Researcher: The target is a bacterial DUF6883 domain-containing protein.

Target sequence: MHIPNPDQARVERPKILEYLLNREHPDGQSKARFFEQCGFRRSQWRRLAEALRNQARRSEVTAVRESPHGTRYVVEGPIDTPTGNRPEVRTVWIIEQDQSEPGSRLVTAYPLSSSDR

Starting minibinder: NAELEAAARFLEAQMRRYRRQLRAVKKNMGGEEGFFATHEIEEILFYLYRAYLAVKRELRRRAQ

Predicted complex (target, then binder):
Amino acid sequence: MHIPNPDQARVERPKILEYLLNREHPDGQSKARFFEQCGFRRSQWRRLAEALRNQARRSEVTAVRESPHGTRYVVEGPIDTPTGNRPEVRTVWIIEQDQSEPGSRLVTAYPLSSSDR
Amino acid sequence: NAELEAAARFLEAQMRRYRRQLRAVKKNMGGEEGFFATHEIEEILFYLYRAYLAVKRELRRRAQ
């Protein structure tokens, strides 16, 4: 199964510019280093957003967690990158209980490594 | 500026508290429960840091 409404999945600009491509973020530095090493740049933040949405569209959900505040979906699979490699990544998405938007929202993304498996 | 500086200190203290919780979850809570708890705490830290940066930006603006 795939995330609900995968063509409407949302990746918000602050998640990318302030976290996933922010080497200064105290809690996300390693994620930012990874995506920068893949060739993603802050000036083209939409490229990372689209790559993350494509990963979720093409790969299957590996875990689902329901809660009173919404449902989280975990997607594991390769991401297309500017450098041309296709590393395996994990993305986490949420459909919040009271959201008005039709698609899920990206919570986080990071590489799957041999130590993370 | 005293109110903004107090807000920055408060946000710093909250981020330290949640970072301690994050370390504890990673160390002591395994499996799917620990996995999802980690992501929940990281999301809280994300919004706390956004608020902190907004406060710091306004302090810098007022100092110009």

Modeller: All structures and binding effects here are predicted by computation rather than measured.

Researcher: What does R19F+E33D+F35E do to the starting binder?

Modeller: It ranks about the same, so the start remains the current lead. In helix 1, F19 still touches target P26 but gives up the salt bridge to D27. In helix 2, D33 gains a bridge to target R65, while E35 trades phenylalanine's contacts with target V74 and R90 for a bridge to R90. Gains and losses may cancel.

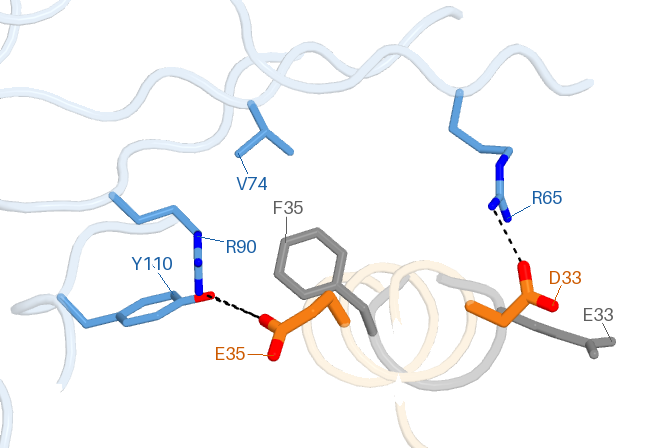
Binder F35E and E33D are shown with target R65, V74, R90 and Y110, with old side chains gray, new ones orange and target residues blue. In every panel, a dashed line is a polar contact in that particular model; the text goes by what most predictions agree on, which may be fewer bonds.

Researcher: And E42Y+L45K, both in helix 2?

Modeller: The ranking is essentially unchanged. Y42 exchanges a salt bridge with target K31 for contact with D27 and R117. K45 adds charge pairing where leucine only touched target D27, but binder R19 loses its own bridge to that aspartate. Neither substitution is kept.

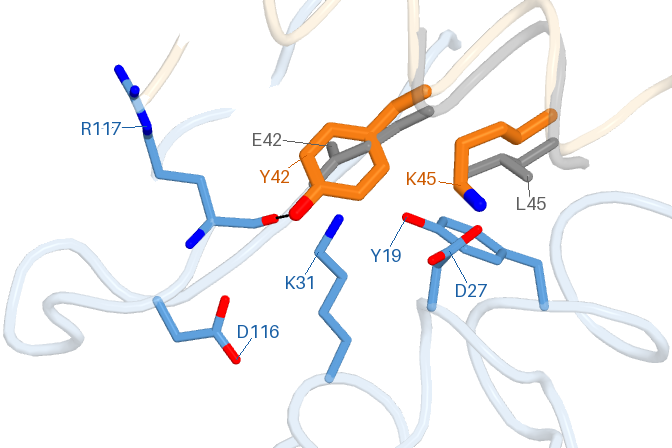
Binder E42Y and L45K appear with target Y19, D27, K31, D116 and R117.

Researcher: How does E43D+Y49N fare?

Modeller: Far worse, and the binder can no longer be placed reliably. In the current lead, E43 bridges target K15 and R105 and touches V107, while Y49 rests against target H25 and P26. Aspartate keeps the charge but may lack the reach, and asparagine offers less surface than a ring. Either could be responsible.

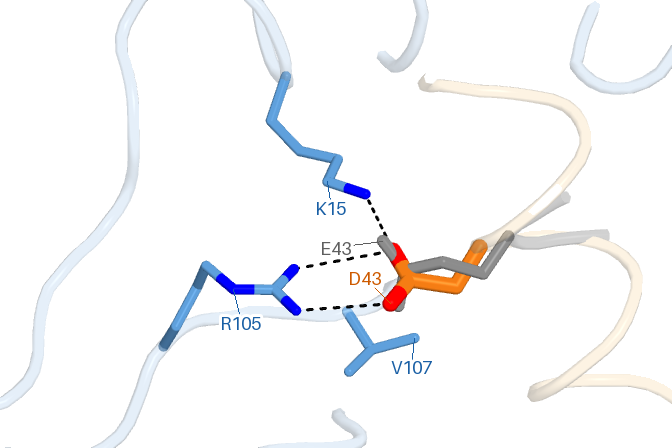
Binder E43D is shown beside target K15, R105 and V107.

Researcher: What about F36M+E43D+F46W?

Modeller: This variant ranks far worse, with no dependable model of the complex. Besides shortening E43, it replaces F36, which covers target A63, R65, R72 and V74, and enlarges F46, which sits against target P14, K15 and Y19. Sharing E43D with the previous variant makes that substitution a suspect, without isolating it.

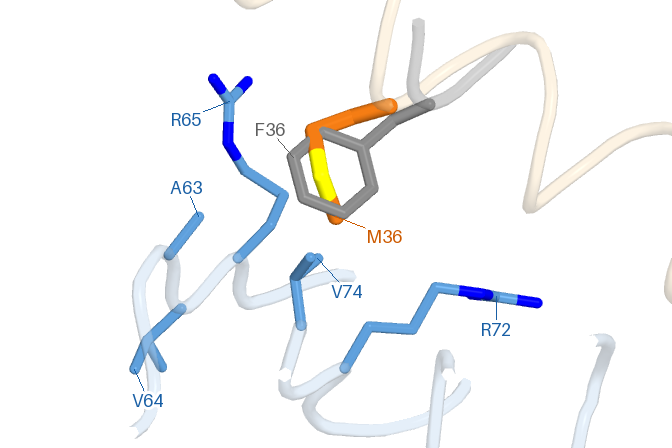
Binder F36M appears with target A63, V64, R65, R72 and V74.

Researcher: What happens with H39D?

Modeller: It ranks better and becomes the current lead. Histidine at this helix 2 position touches target V92, T108 and Y110 and hydrogen-bonds to Y110. Aspartate keeps all that except V92. Nearby, binder E32 and F35 reach target A63 and F36 reaches V64, though E43 loses target K15. A small acid may suit this arginine-rich surface and let the helix settle differently.

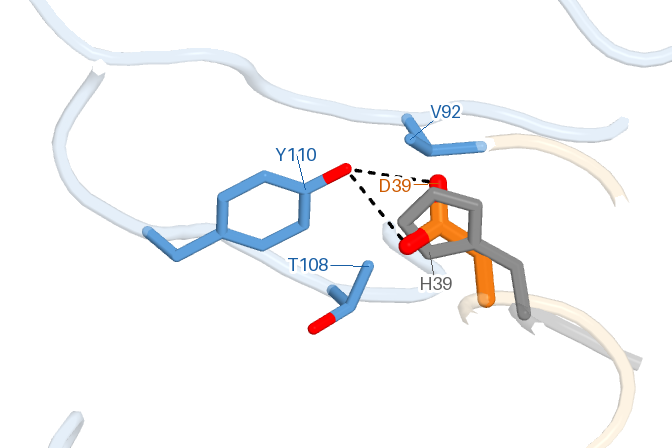
Binder H39D is shown against target V92, T108 and Y110.

Researcher: With D39 in place, what does E43M+R50F do?

Modeller: It ranks far worse, and the binding arrangement becomes uncertain. In the current lead, E43 pairs with target R72 and R105, and R50 with target E18. Hydrophobic side chains cannot form those salt bridges, a plausible cause, though the two effects cannot be separated.

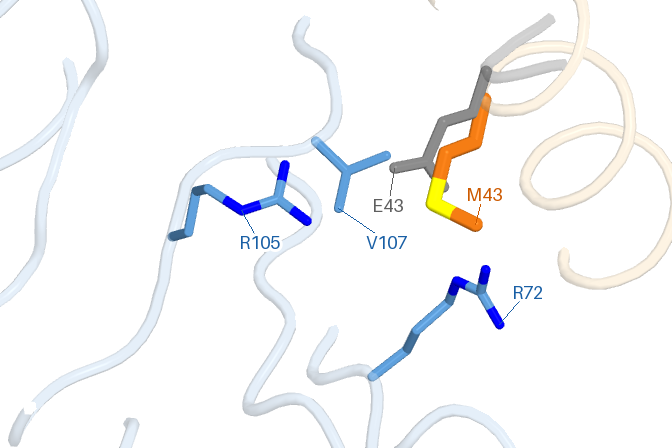
Binder E43M appears with target R72, R105 and V107.

Researcher: And E32N+E43I?

Modeller: The result is far worse, with no trustworthy placement. Binder E32 only touches target A63, whereas E43 has charged partners. Isoleucine might still contact target V107 but cannot pair with arginine. Suspicion again falls on position 43, although E32N could contribute.

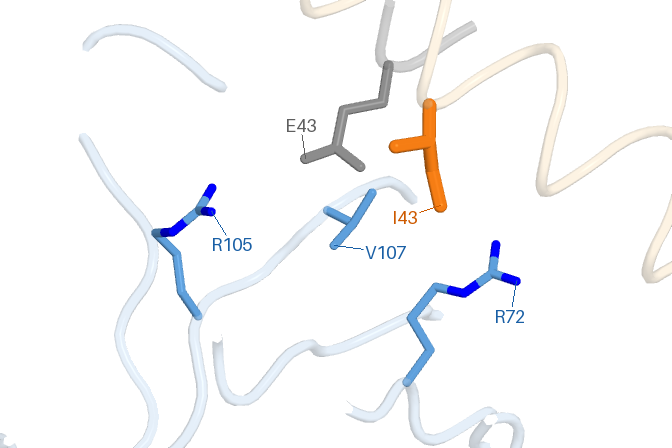
Binder E43I is shown near target R72, R105 and V107.

Researcher: How does F36I rank?

Modeller: Worse, so it is not kept. The phenylalanine ring spreads over target A63, V64, R65, R72 and V74, while isoleucine reaches only R65. Binder F35 also loses target A63, and a new hydrogen bond from binder Y47 to target R105 apparently does not compensate. In this background, the lost coverage probably matters.

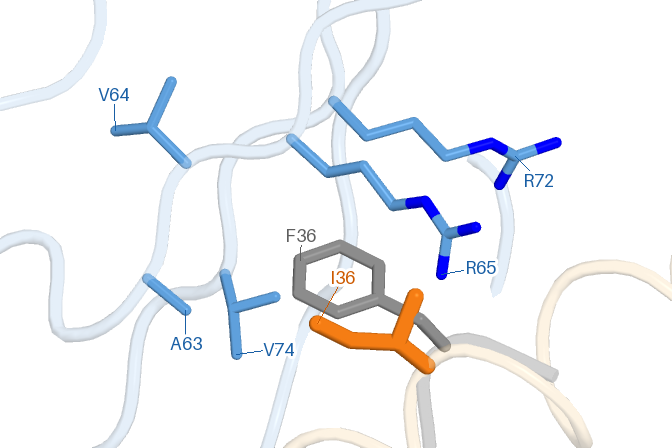
Binder F36I appears with target A63, V64, R65, R72 and V74.

Researcher: What comes of R19T+E42S?

Modeller: It ranks level with the current lead, which stays. T19 loses the bridge to target D27 and only grazes P26. S42 swaps a bridge to target K31 for a hydrogen bond to D27. Binder K26 and M29 gain backbone hydrogen bonds with target R117, while D39 loses target T108 and Y110. These contacts seem exchangeable.

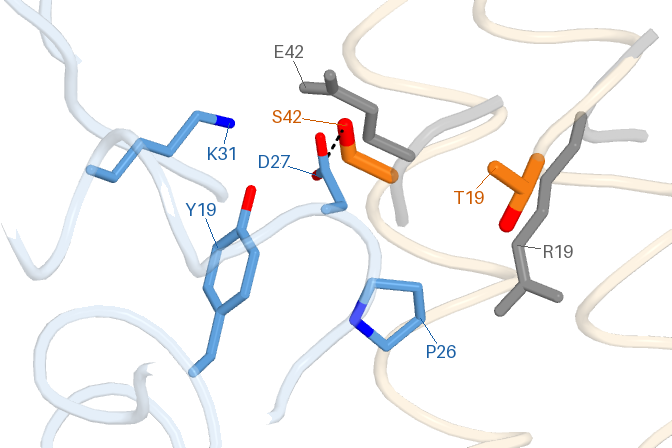
Binder E42S and R19T are shown with target Y19, P26, D27 and K31.

Researcher: And K27A, in the binder's first helix?

Modeller: There is no appreciable change, and it is not adopted. Neither lysine nor alanine holds a lasting contact with the target, which probably explains the indifference.

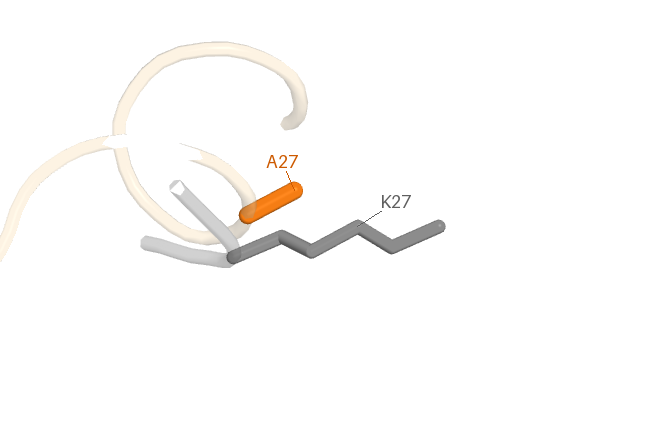
Binder K27A is shown with no target residue close enough to draw.

Researcher: What does L45R+F46Q+Y49N do?

Modeller: It ranks far worse. R45 gains a salt bridge to target D27, and Q46 hydrogen-bonds to target K15 while still touching Y19. But the F46 ring is gone, and N49 only brushes target H25 where tyrosine lay against H25 and P26. The new polar contacts may be poor replacements for broad aromatic surfaces, though no single substitution can be blamed.

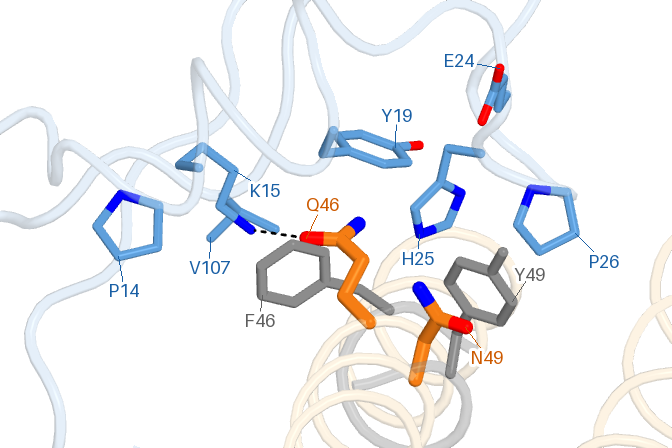
Binder F46Q and Y49N appear with target P14, K15, Y19, E24, H25, P26 and V107.

Researcher: What about E32L+F36I?

Modeller: This pair ranks far worse. I36 again touches only target R65, while L32 adds R65 to glutamate's contact with A63. Since F36I alone costs less, E32L seems to deepen the loss. The contacts do not show why, though removing an acid near target arginines could be unfavorable.

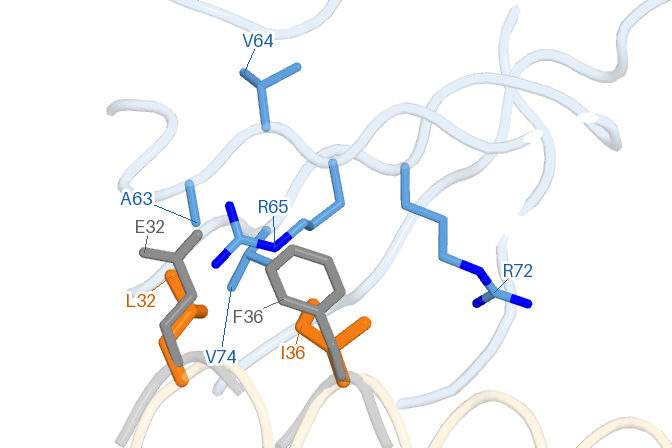
Binder F36I and E32L are shown with target A63, V64, R65, R72 and V74.

Researcher: How does F35R+F46Y fare?

Modeller: It ranks better and takes over as the current lead. R35 gives up phenylalanine's contacts with target A63 and V74 and lies against R90, despite their like charges. However, binder E32 and D39 both gain salt bridges to R90, which may offset that repulsion and the approach of E32 to target E76. Binder F36 loses target V64 and R72. Y46 keeps a ring against target K15 and Y19. The credit cannot be divided between the substitutions.

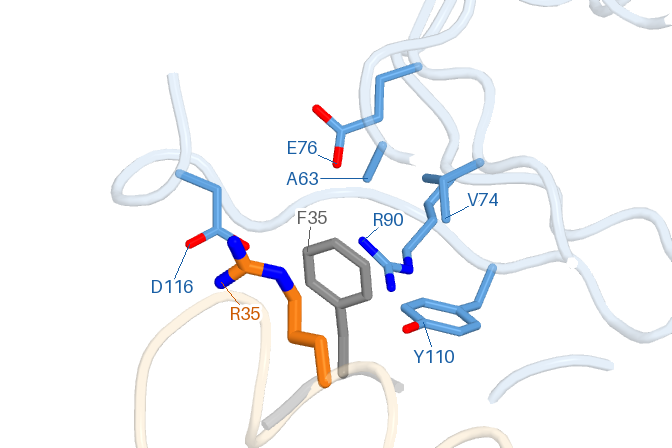
Binder F35R appears with target A63, V74, E76, R90, Y110 and D116.

Researcher: And F36S+T38I+Y47K on that background?

Modeller: The variant ranks better, and all three substitutions are carried forward. S36 keeps only target R65, losing A63 and V74. Position 38 has no persistent contact before or after, and K47 loses tyrosine's hydrogen bond to target R105. The gains lie elsewhere: binder D39 touches target V92, and E43 bridges K15 and R105 in place of R72. The helix may seat better, but which substitution helps is unclear. The ring at 36 is evidently dispensable in this combination.

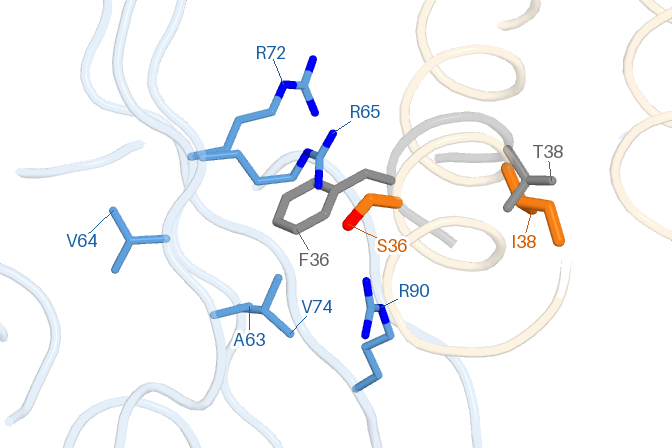
Binder F36S and T38I are shown with target A63, V64, R65, R72, V74 and R90.

Researcher: What does S36Q do?

Modeller: It ranks about the same, so serine stays. Glutamine keeps the contact with target R65 and adds a hydrogen bond to it. Such a bond may gain little if it merely replaces one with water.

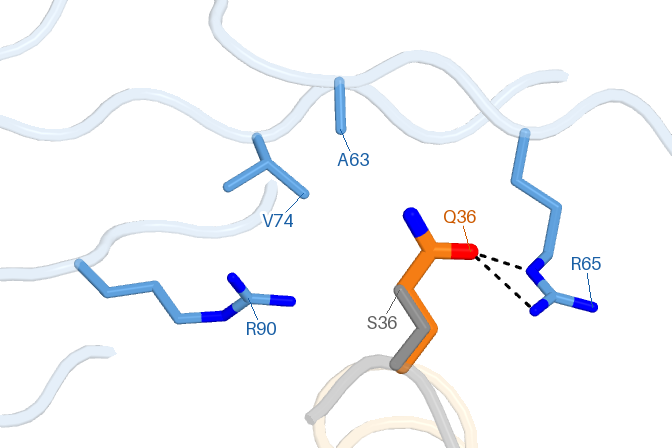
Binder S36Q appears with target A63, R65, V74 and R90.

Researcher: And R35F+S36T+E40D?

Modeller: That combination ranks far worse. F35 still touches target R90 and removes the like-charge pairing, but binder D39 loses its R90 bridge and its V92 contact. T36 only skims target R65 and R72, and the shorter D40 bridges R72 instead of R65. Disruption of this charged network is a plausible cause, with no one substitution singled out.

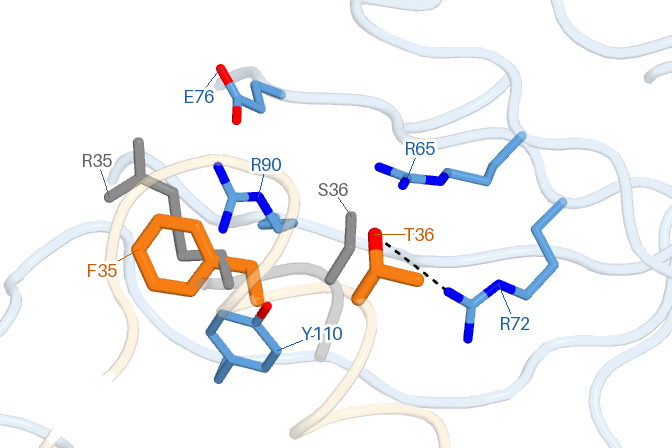
Binder R35F and S36T are shown with target R65, R72, E76, R90 and Y110.

Researcher: Which design ranks best overall?

Modeller: The one carrying F35R+F36S+T38I+H39D+F46Y+Y47K. It ranks far better than the start, and its interface is predicted with confidence.

Final sequence: NAELEAAARFLEAQMRRYRRQLRAVKKNMGGEEGRSAIDEIEEILYKLYRAYLAVKRELRRRAQ

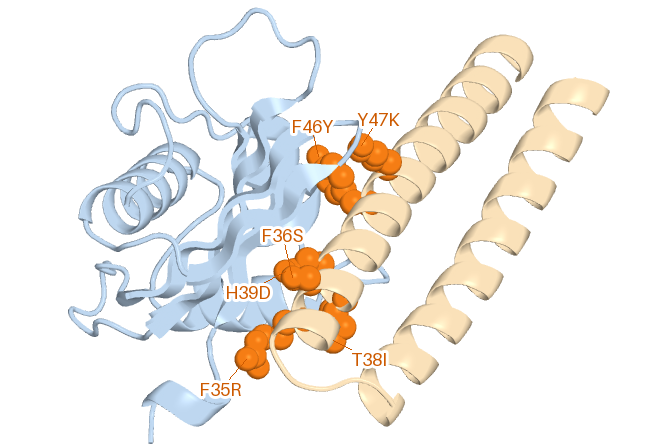
The final complex shows the target in pale blue, the binder in pale orange and side chains that differ from the start as orange spheres.

Researcher: What does this target want from a binder?

Modeller: The predictions favor a second helix that presents acids to the target's basic residues. Binder D39, the only improvement isolated by a single substitution, meets target R90, V92, T108 and Y110. E43 bridges target K15 and R105, and every variant replacing it ranks far worse, although always with other substitutions. E32 and E40 pair with target R90 and R65.

Further along, the predictions favor aromatic rings: Y46 against target K15 and Y19, with a hydrogen bond to the K15 backbone, and Y49 against H25 and P26. Binder R50 supplies the positive partner for target E18.

Positions 35 and 36 seem to depend on context, with the best predictions combining R35 with serine or glutamine at 36. Binder positions 19, 27, 42 and 45 appear more tolerant. The predictions argue against shortening or neutralizing E43, replacing both rings at 46 and 49 with amides, and putting isoleucine at 36, at least beside F35.